Designing a nanobody against a phage tail protein

How does a protein grip a surface that water already serves well? That was the problem posed by this site on a phage tail protein from bacteria. Its strands and loops mixed acidic and polar side chains with small hydrophobic ones, and every polar group that a binder covered would need compensation for the water it lost.

The target, possibly one domain of the protein, was: MARAAINVLGATGATYDFVTAGAGVIASSRKSAGVYQITGCLGMVPFPPVDDGWGYTVNQIDSRADVDIQFEEGVLTVVVTKDDKPYDLKHMITLHILVPDAPVVPMPPIEIPESVEEPEPPVEDAES

The starting nanobody was: EVQLVESGGGLVQAGGSLGLSCSASGLTISSHSIGWYRQAPGKQREFVARIFNADIPTYADTVKGRFTISRDNAKNTVYLQMNSLKPEDTAVYYCSSDKYGGETYWGQGTLVTVSS

Co-folded model of the target and the binder:
Amino acid sequence: MARAAINVLGATGATYDFVTAGAGVIASSRKSAGVYQITGCLGMVPFPPVDDGWGYTVNQIDSRADVDIQFEEGVLTVVVTKDDKPYDLKHMITLHILVPDAPVVPMPPIEIPESVEEPEPPVEDAES
Amino acid sequence: EVQLVESGGGLVQAGGSLGLSCSASGLTISSHSIGWYRQAPGKQREFVARIFNADIPTYADTVKGRFTISRDNAKNTVYLQMNSLKPEDTAVYYCSSDKYGGETYWGQGTLVTVSS
């Protein structure tokens, strides 16, 4: 499993500035006020958990919001409340997630000794 | 001491309904998410339903449309209304509570038997 960080915009639930070396289609959405869902991931980090909790980061403008996160049946659900009411984050939440490993691909040739590179296909014109 | 006590289990015919309760003491359910899980004999415990803060529910695919989770913060109690029961719903039902960043607590379970 690979590790990645995903940003989920509070107003829309859209993914922001997400790049991973892992695989899978990771999607995020806003289901209703304060309710966000992420699909395609395998759970959250740290894994295994440290101190009985999962990590997230919210902007200080959203301080005092309560965040409840659970992962069930392949869906990561994020519920945000403030004063016991659903609350759209004014900024975004950053979640550290597990994603599938990427398939193994041949390593591209950069500063590689010749002995470790696969032979090039024989595609050449005859010249003299 | 945190205690979760399930009640309302029993024998019911297929197609019937049953309401379960989870009474909490030593914690305030309005600040925790409360989940229901079930375990049939010889099987792994599986997710049934969860109620988040602001009474936002989620359900396992196998129970959507048939089960409804709710809570009464004044009674510190979470409910699971089970309708259109099937024999495959037979299990011991447990409620659980996660404290944000803290320990998970489980009740002792209540048996639900659905006869064909």

All structures and binding effects here were model predictions, and experiments might show otherwise. Numbering ran sequentially along each chain, without an antibody scheme. Each candidate was built on and compared with the template, the best design up to that point.

1. The first replacement was I56N, in the binder's CDR2, where isoleucine rested against target V35. In silico, affinity declined sharply relative to the template. No reliable binding pose emerged, which suggested that a small polar amide was a poor substitute for a hydrophobic partner to that valine.

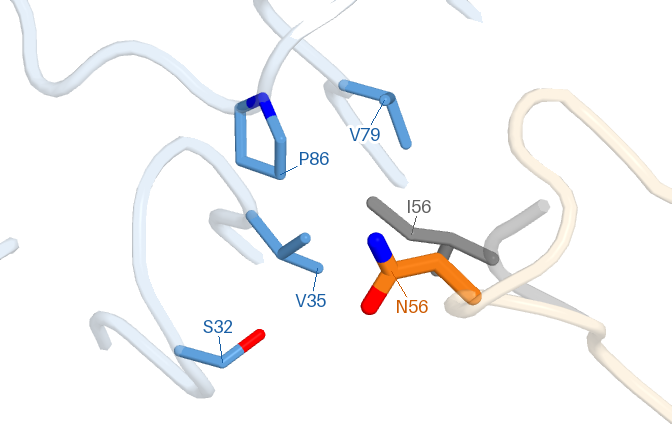
I56N is overlaid on the earlier pose near target V35, with the old side chain gray, the new one orange and target residues blue. Here and below, any dashes link polar atoms that lie close in one sampled model; some don't hold up in repeat predictions, and the text doesn't count them.

2. F52S replaced a CDR2 phenylalanine that lay across target D68, Q70, T77 and V79. The modelled complex seemed far more loosely bound. The nanobody could not be placed with confidence, probably because serine was too small and polar to cover that patch.

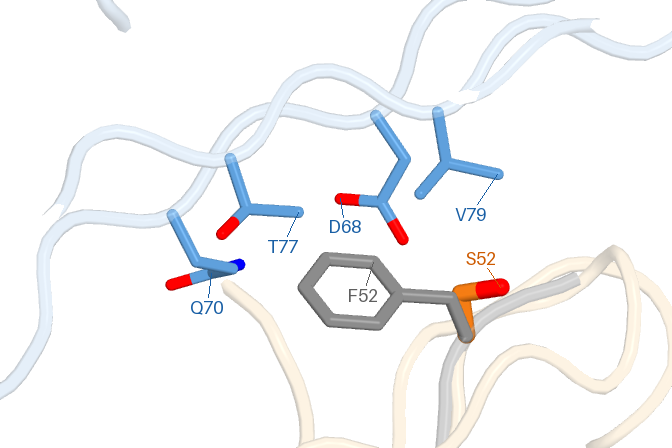
F52S is overlaid on the earlier pose beside target D68, Q70, T77 and V79.

3. I56Y exchanged the isoleucine on target V35 for tyrosine. Predicted affinity rose, and this candidate became the template. The tyrosine kept V35 and reached target K31, so its ring plausibly offered a broader packing surface. Elsewhere, binder A60 and Y100 gained packing, while binder N53 lost its packing against target T81.

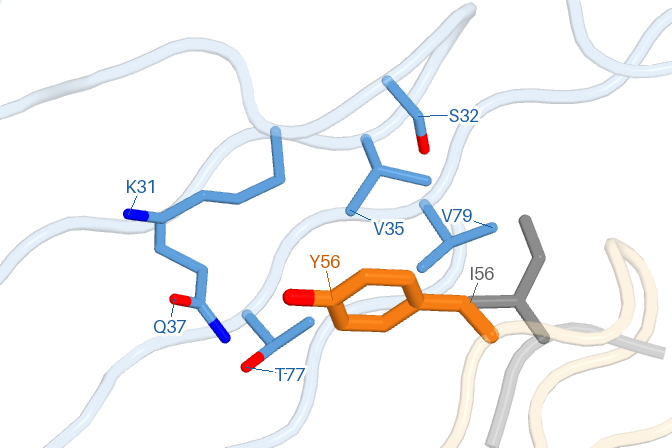
I56Y is shown with target K31, V35 and their neighbours.

4. S31A and S33R came together in CDR1, where S31 grazed target D84 and S33 hydrogen-bonded to target D68. Computed affinity dropped far below the template's. No dependable pose remained. The long arginine may have crowded the interface, but neither replacement was tested alone.

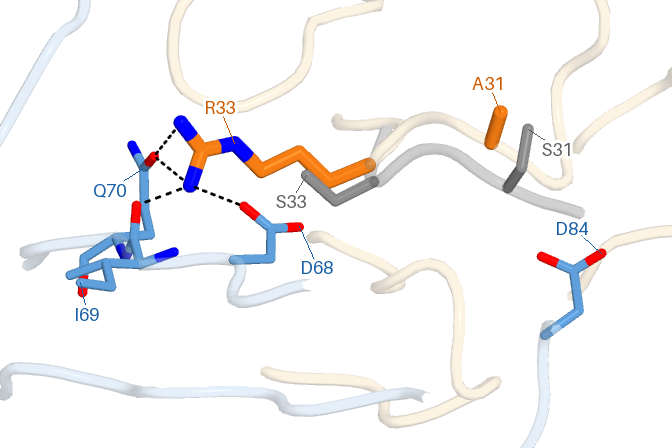
S31A and S33R appear with target D68, I69, Q70 and D84.

5. S31L and F52M changed the serine near target D84 and the ring over target D68, Q70, T77 and V79. The predicted complex seemed about as tightly bound, and the template was kept. Methionine covered the same patch plus target I69, while leucine found no lasting partner and nearby contacts shifted. A large, flexible hydrophobe could apparently stand in for the ring, at least in this pairing.

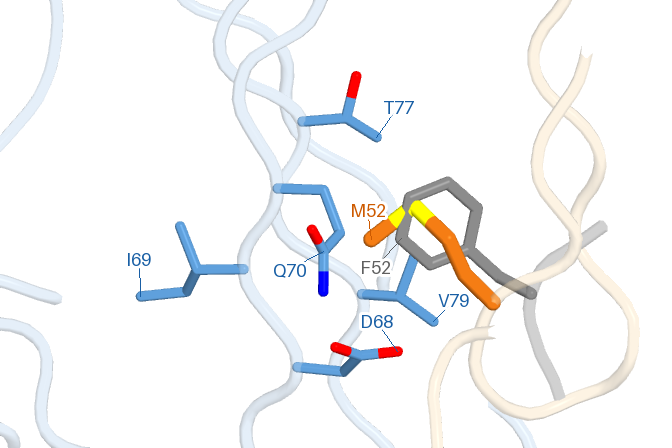
F52M is shown against target D68, I69, Q70, T77 and V79.

6. Y100N altered a CDR3 tyrosine that leaned on the target's G53, W54 and Y56. Modelled affinity rose, making this the new template. The asparagine hydrogen-bonded to the backbone of target V67 and I69, while its own backbone bonded to target W54 and D68. Binder K99 also gained a salt bridge to target D66, and binder R50 a hydrogen bond to target Q70. The compact amide probably let the loop settle against exposed backbone groups.

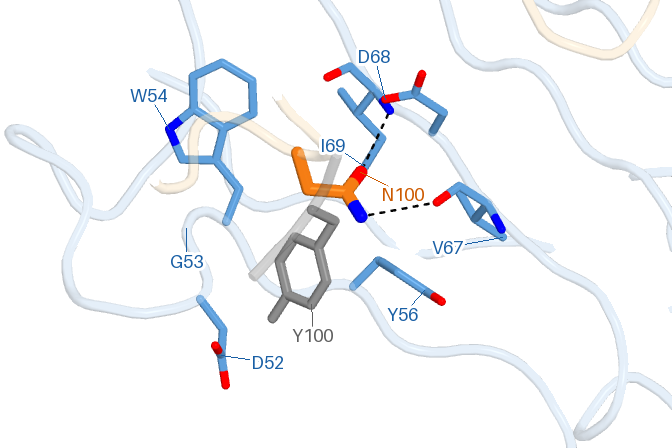
Y100N appears among target W54, Y56, V67, D68 and I69.

7. G101T replaced a CDR3 glycine that brushed target P49, G53, W54 and I69. In silico, affinity declined relative to the template. Threonine only skimmed target D52 and G53, and the bonds from binder N100 to target V67 and I69 disappeared, as did the one from binder R50 to target Q70. Glycine may have allowed the loop shape that those bonds required.

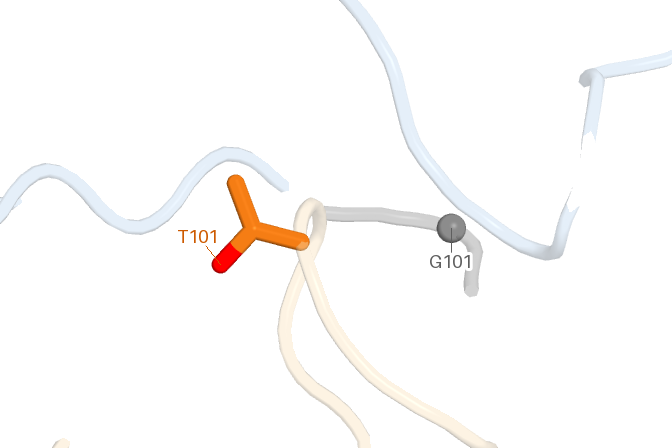
G101T is shown with the old binder overlaid on the new pose.

8. G102T changed the next glycine, which lightly touched target D51, D52 and G53. The computed complex seemed more loosely bound. Threonine made similarly faint contact with target P49, D52 and G53, so the contacts did not explain the loss.

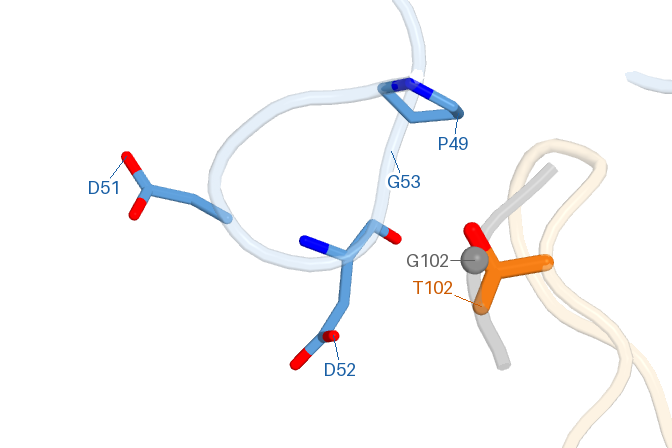
G102T appears beside target P49, D51, D52 and G53.

9. S31R and Y56N replaced a serine now grazing target D66 and the binder tyrosine lying against target K31, V35 and T77. Predicted affinity fell steeply. No convincing pose was found, echoing the earlier asparagine at position 56, although the arginine could also have contributed.

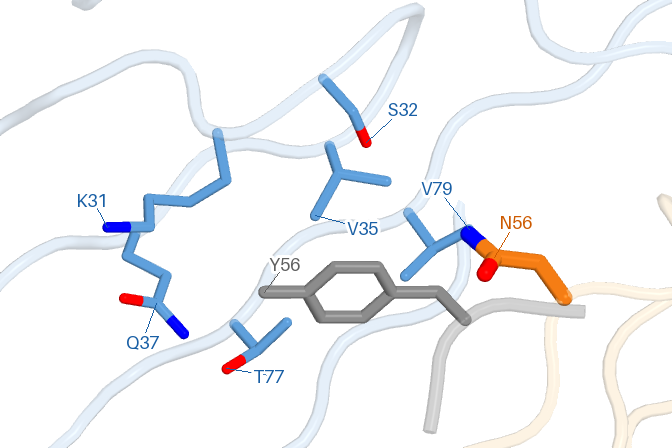
Y56N is shown with target K31, V35 and T77.

10. F52G and A54L removed the ring spanning target D68, Q70, T77 and V79 and enlarged a CDR2 alanine resting on target P86. Computed affinity sank far below the template's. The binder's placement became uncertain. Losing the ring was a likely cause, but its effect could not be separated from the leucine's.

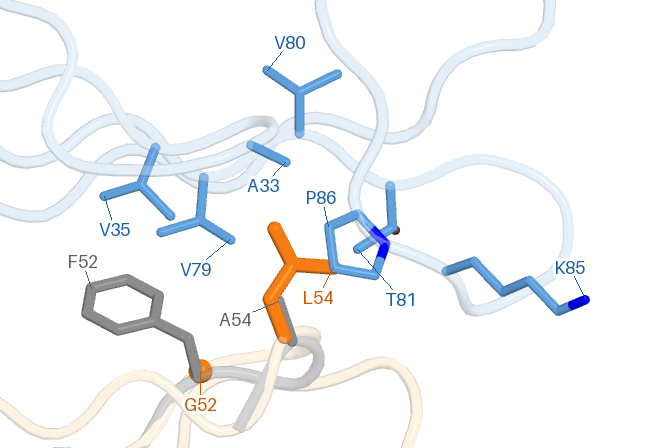
F52G and A54L are overlaid on the earlier pose near target V79, T81 and P86.

11. S33G removed the CDR1 hydroxyl from a residue hydrogen-bonded to target D68. The modelled complex seemed about as tightly bound, and the template stood. Glycine made no steady contact, while binder D98 gained a hydrogen bond to target Q70. The serine's bond appeared dispensable, or its loss was offset nearby.

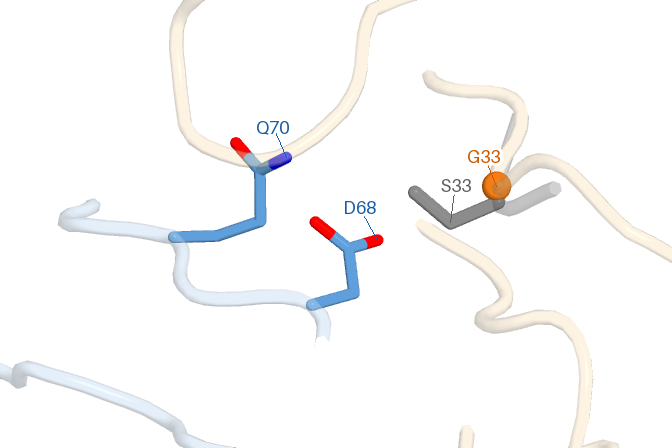
S33G appears with target D68 and Q70.

12. F52Y and N100H changed the ring on the patch around target V79 and the asparagine bonded to target W54, V67, D68 and I69. Expected affinity fell sharply. Tyrosine kept the phenylalanine's contacts, but histidine merely brushed target V67, and binder K99 lost its salt bridge. That pointed toward the histidine, without clearing the tyrosine.

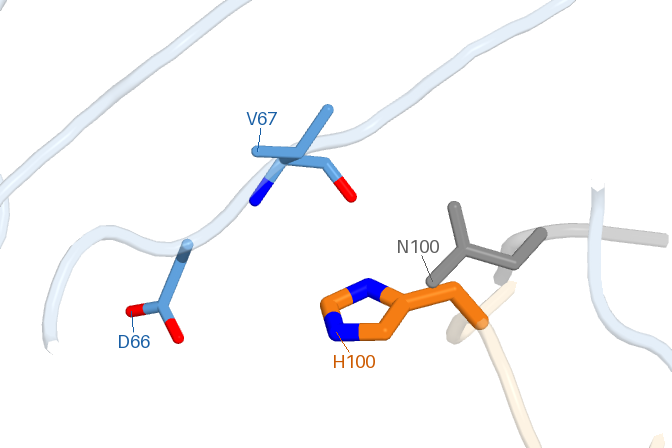
N100H is shown near target D66 and V67, with the old binder overlaid on the new pose.

13. N53K and D98S replaced a CDR2 asparagine hydrogen-bonded to target T81 and a CDR3 aspartate whose backbone bonded to target Q70. In silico, affinity improved, and both entered the template. Lysine formed salt bridges with target D66 and D84 and lay against T81, while serine kept the backbone bond. Binder N100 gained a backbone bond to target I69 and lost the one to D68. Adding a positive charge and removing a negative one plausibly suited this acidic surface, though neither effect was isolated.

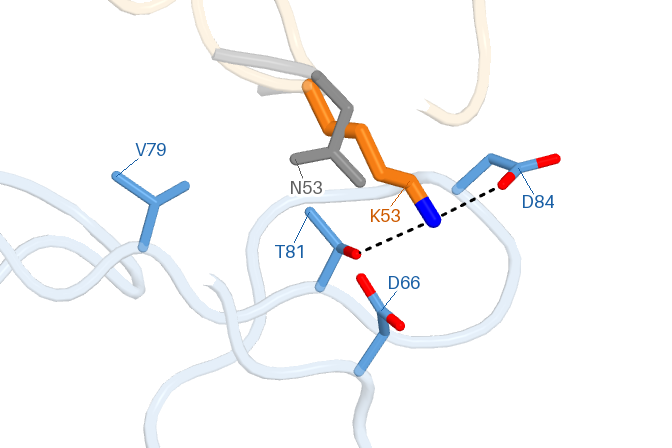
N53K appears with target D66, V79, T81 and D84.

14. Y56D put aspartate in place of the binder tyrosine resting on target V35. The predicted complex seemed far more loosely bound. Aspartate still touched V35 and even formed a salt bridge with target K31, while binder D61 lost its backbone bond to target E73. The ion pair apparently could not make up for the lost hydrophobic surface.

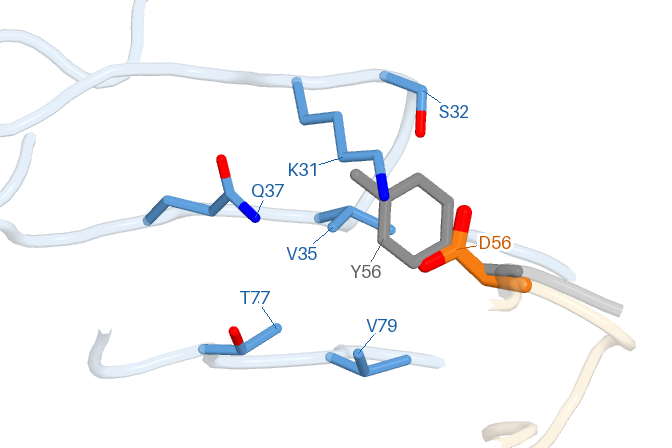
Y56D is shown beside target K31 and V35.

15. F52P put proline where phenylalanine covered target D68, Q70, T77 and V79. Modelled affinity fell a long way. Proline reached only V79, and binder S33 and A54 lost their contacts with target D68 and P86. Reduced coverage was the likely cause, perhaps compounded by a constrained backbone.

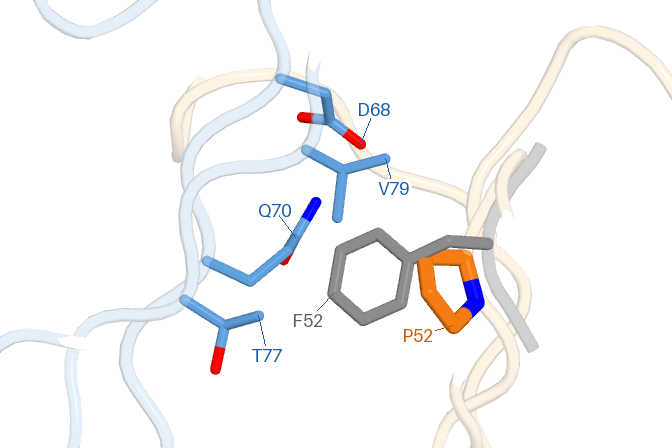
F52P appears against target D68, Q70, T77 and V79.

16. N100G removed the side chain from the asparagine bonded to the backbone of target W54, V67 and I69. Computed affinity declined relative to the template. Glycine only grazed target D52 and D68, and binder R50, S98 and K99 lost polar contacts, suggesting that the asparagine had also organized its surroundings.

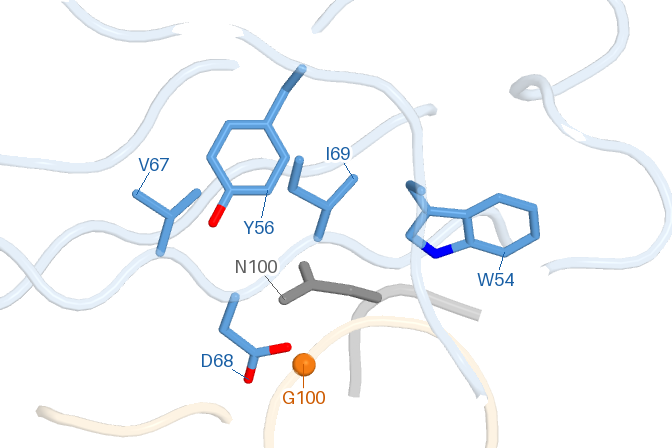
N100G is shown with target W54, V67, D68 and I69.

The best design was candidate 13, which carried N53K, I56Y, D98S and Y100N and was predicted to bind far better than the start, in a confidently modelled pose.

Its sequence was: EVQLVESGGGLVQAGGSLGLSCSASGLTISSHSIGWYRQAPGKQREFVARIFKADYPTYADTVKGRFTISRDNAKNTVYLQMNSLKPEDTAVYYCSSSKNGGETYWGQGTLVTVSS

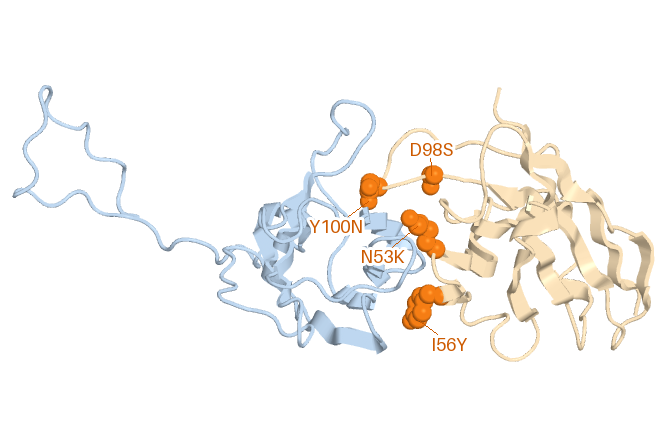
The whole final complex shows the target in pale blue, the binder in pale orange and the side chains changed from the start as orange spheres.

So what did this target want? In the binder's CDR2, the predictions favored large side chains with hydrophobic surface: phenylalanine, or possibly methionine, at 52 over target D68, Q70, T77 and V79, and tyrosine at 56 against target V35. In CDR3, they favored asparagine at 100 to pair with the target's backbone, followed by glycines at 101 and 102.

Around those positions, the favored design met acid with base. Binder K53, introduced with S98, paired with target D66 and D84, binder K99 with target D66, and binder R50 with target E72, although positions 99 and 50 were never varied. The predictions argued against small residues or proline at 52, small polar or acidic residues at 56, other residues tried at 100, and threonine at 101 or 102. Nor did they reward positive charge everywhere, since both candidates with an arginine in CDR1 fared badly, each alongside another replacement.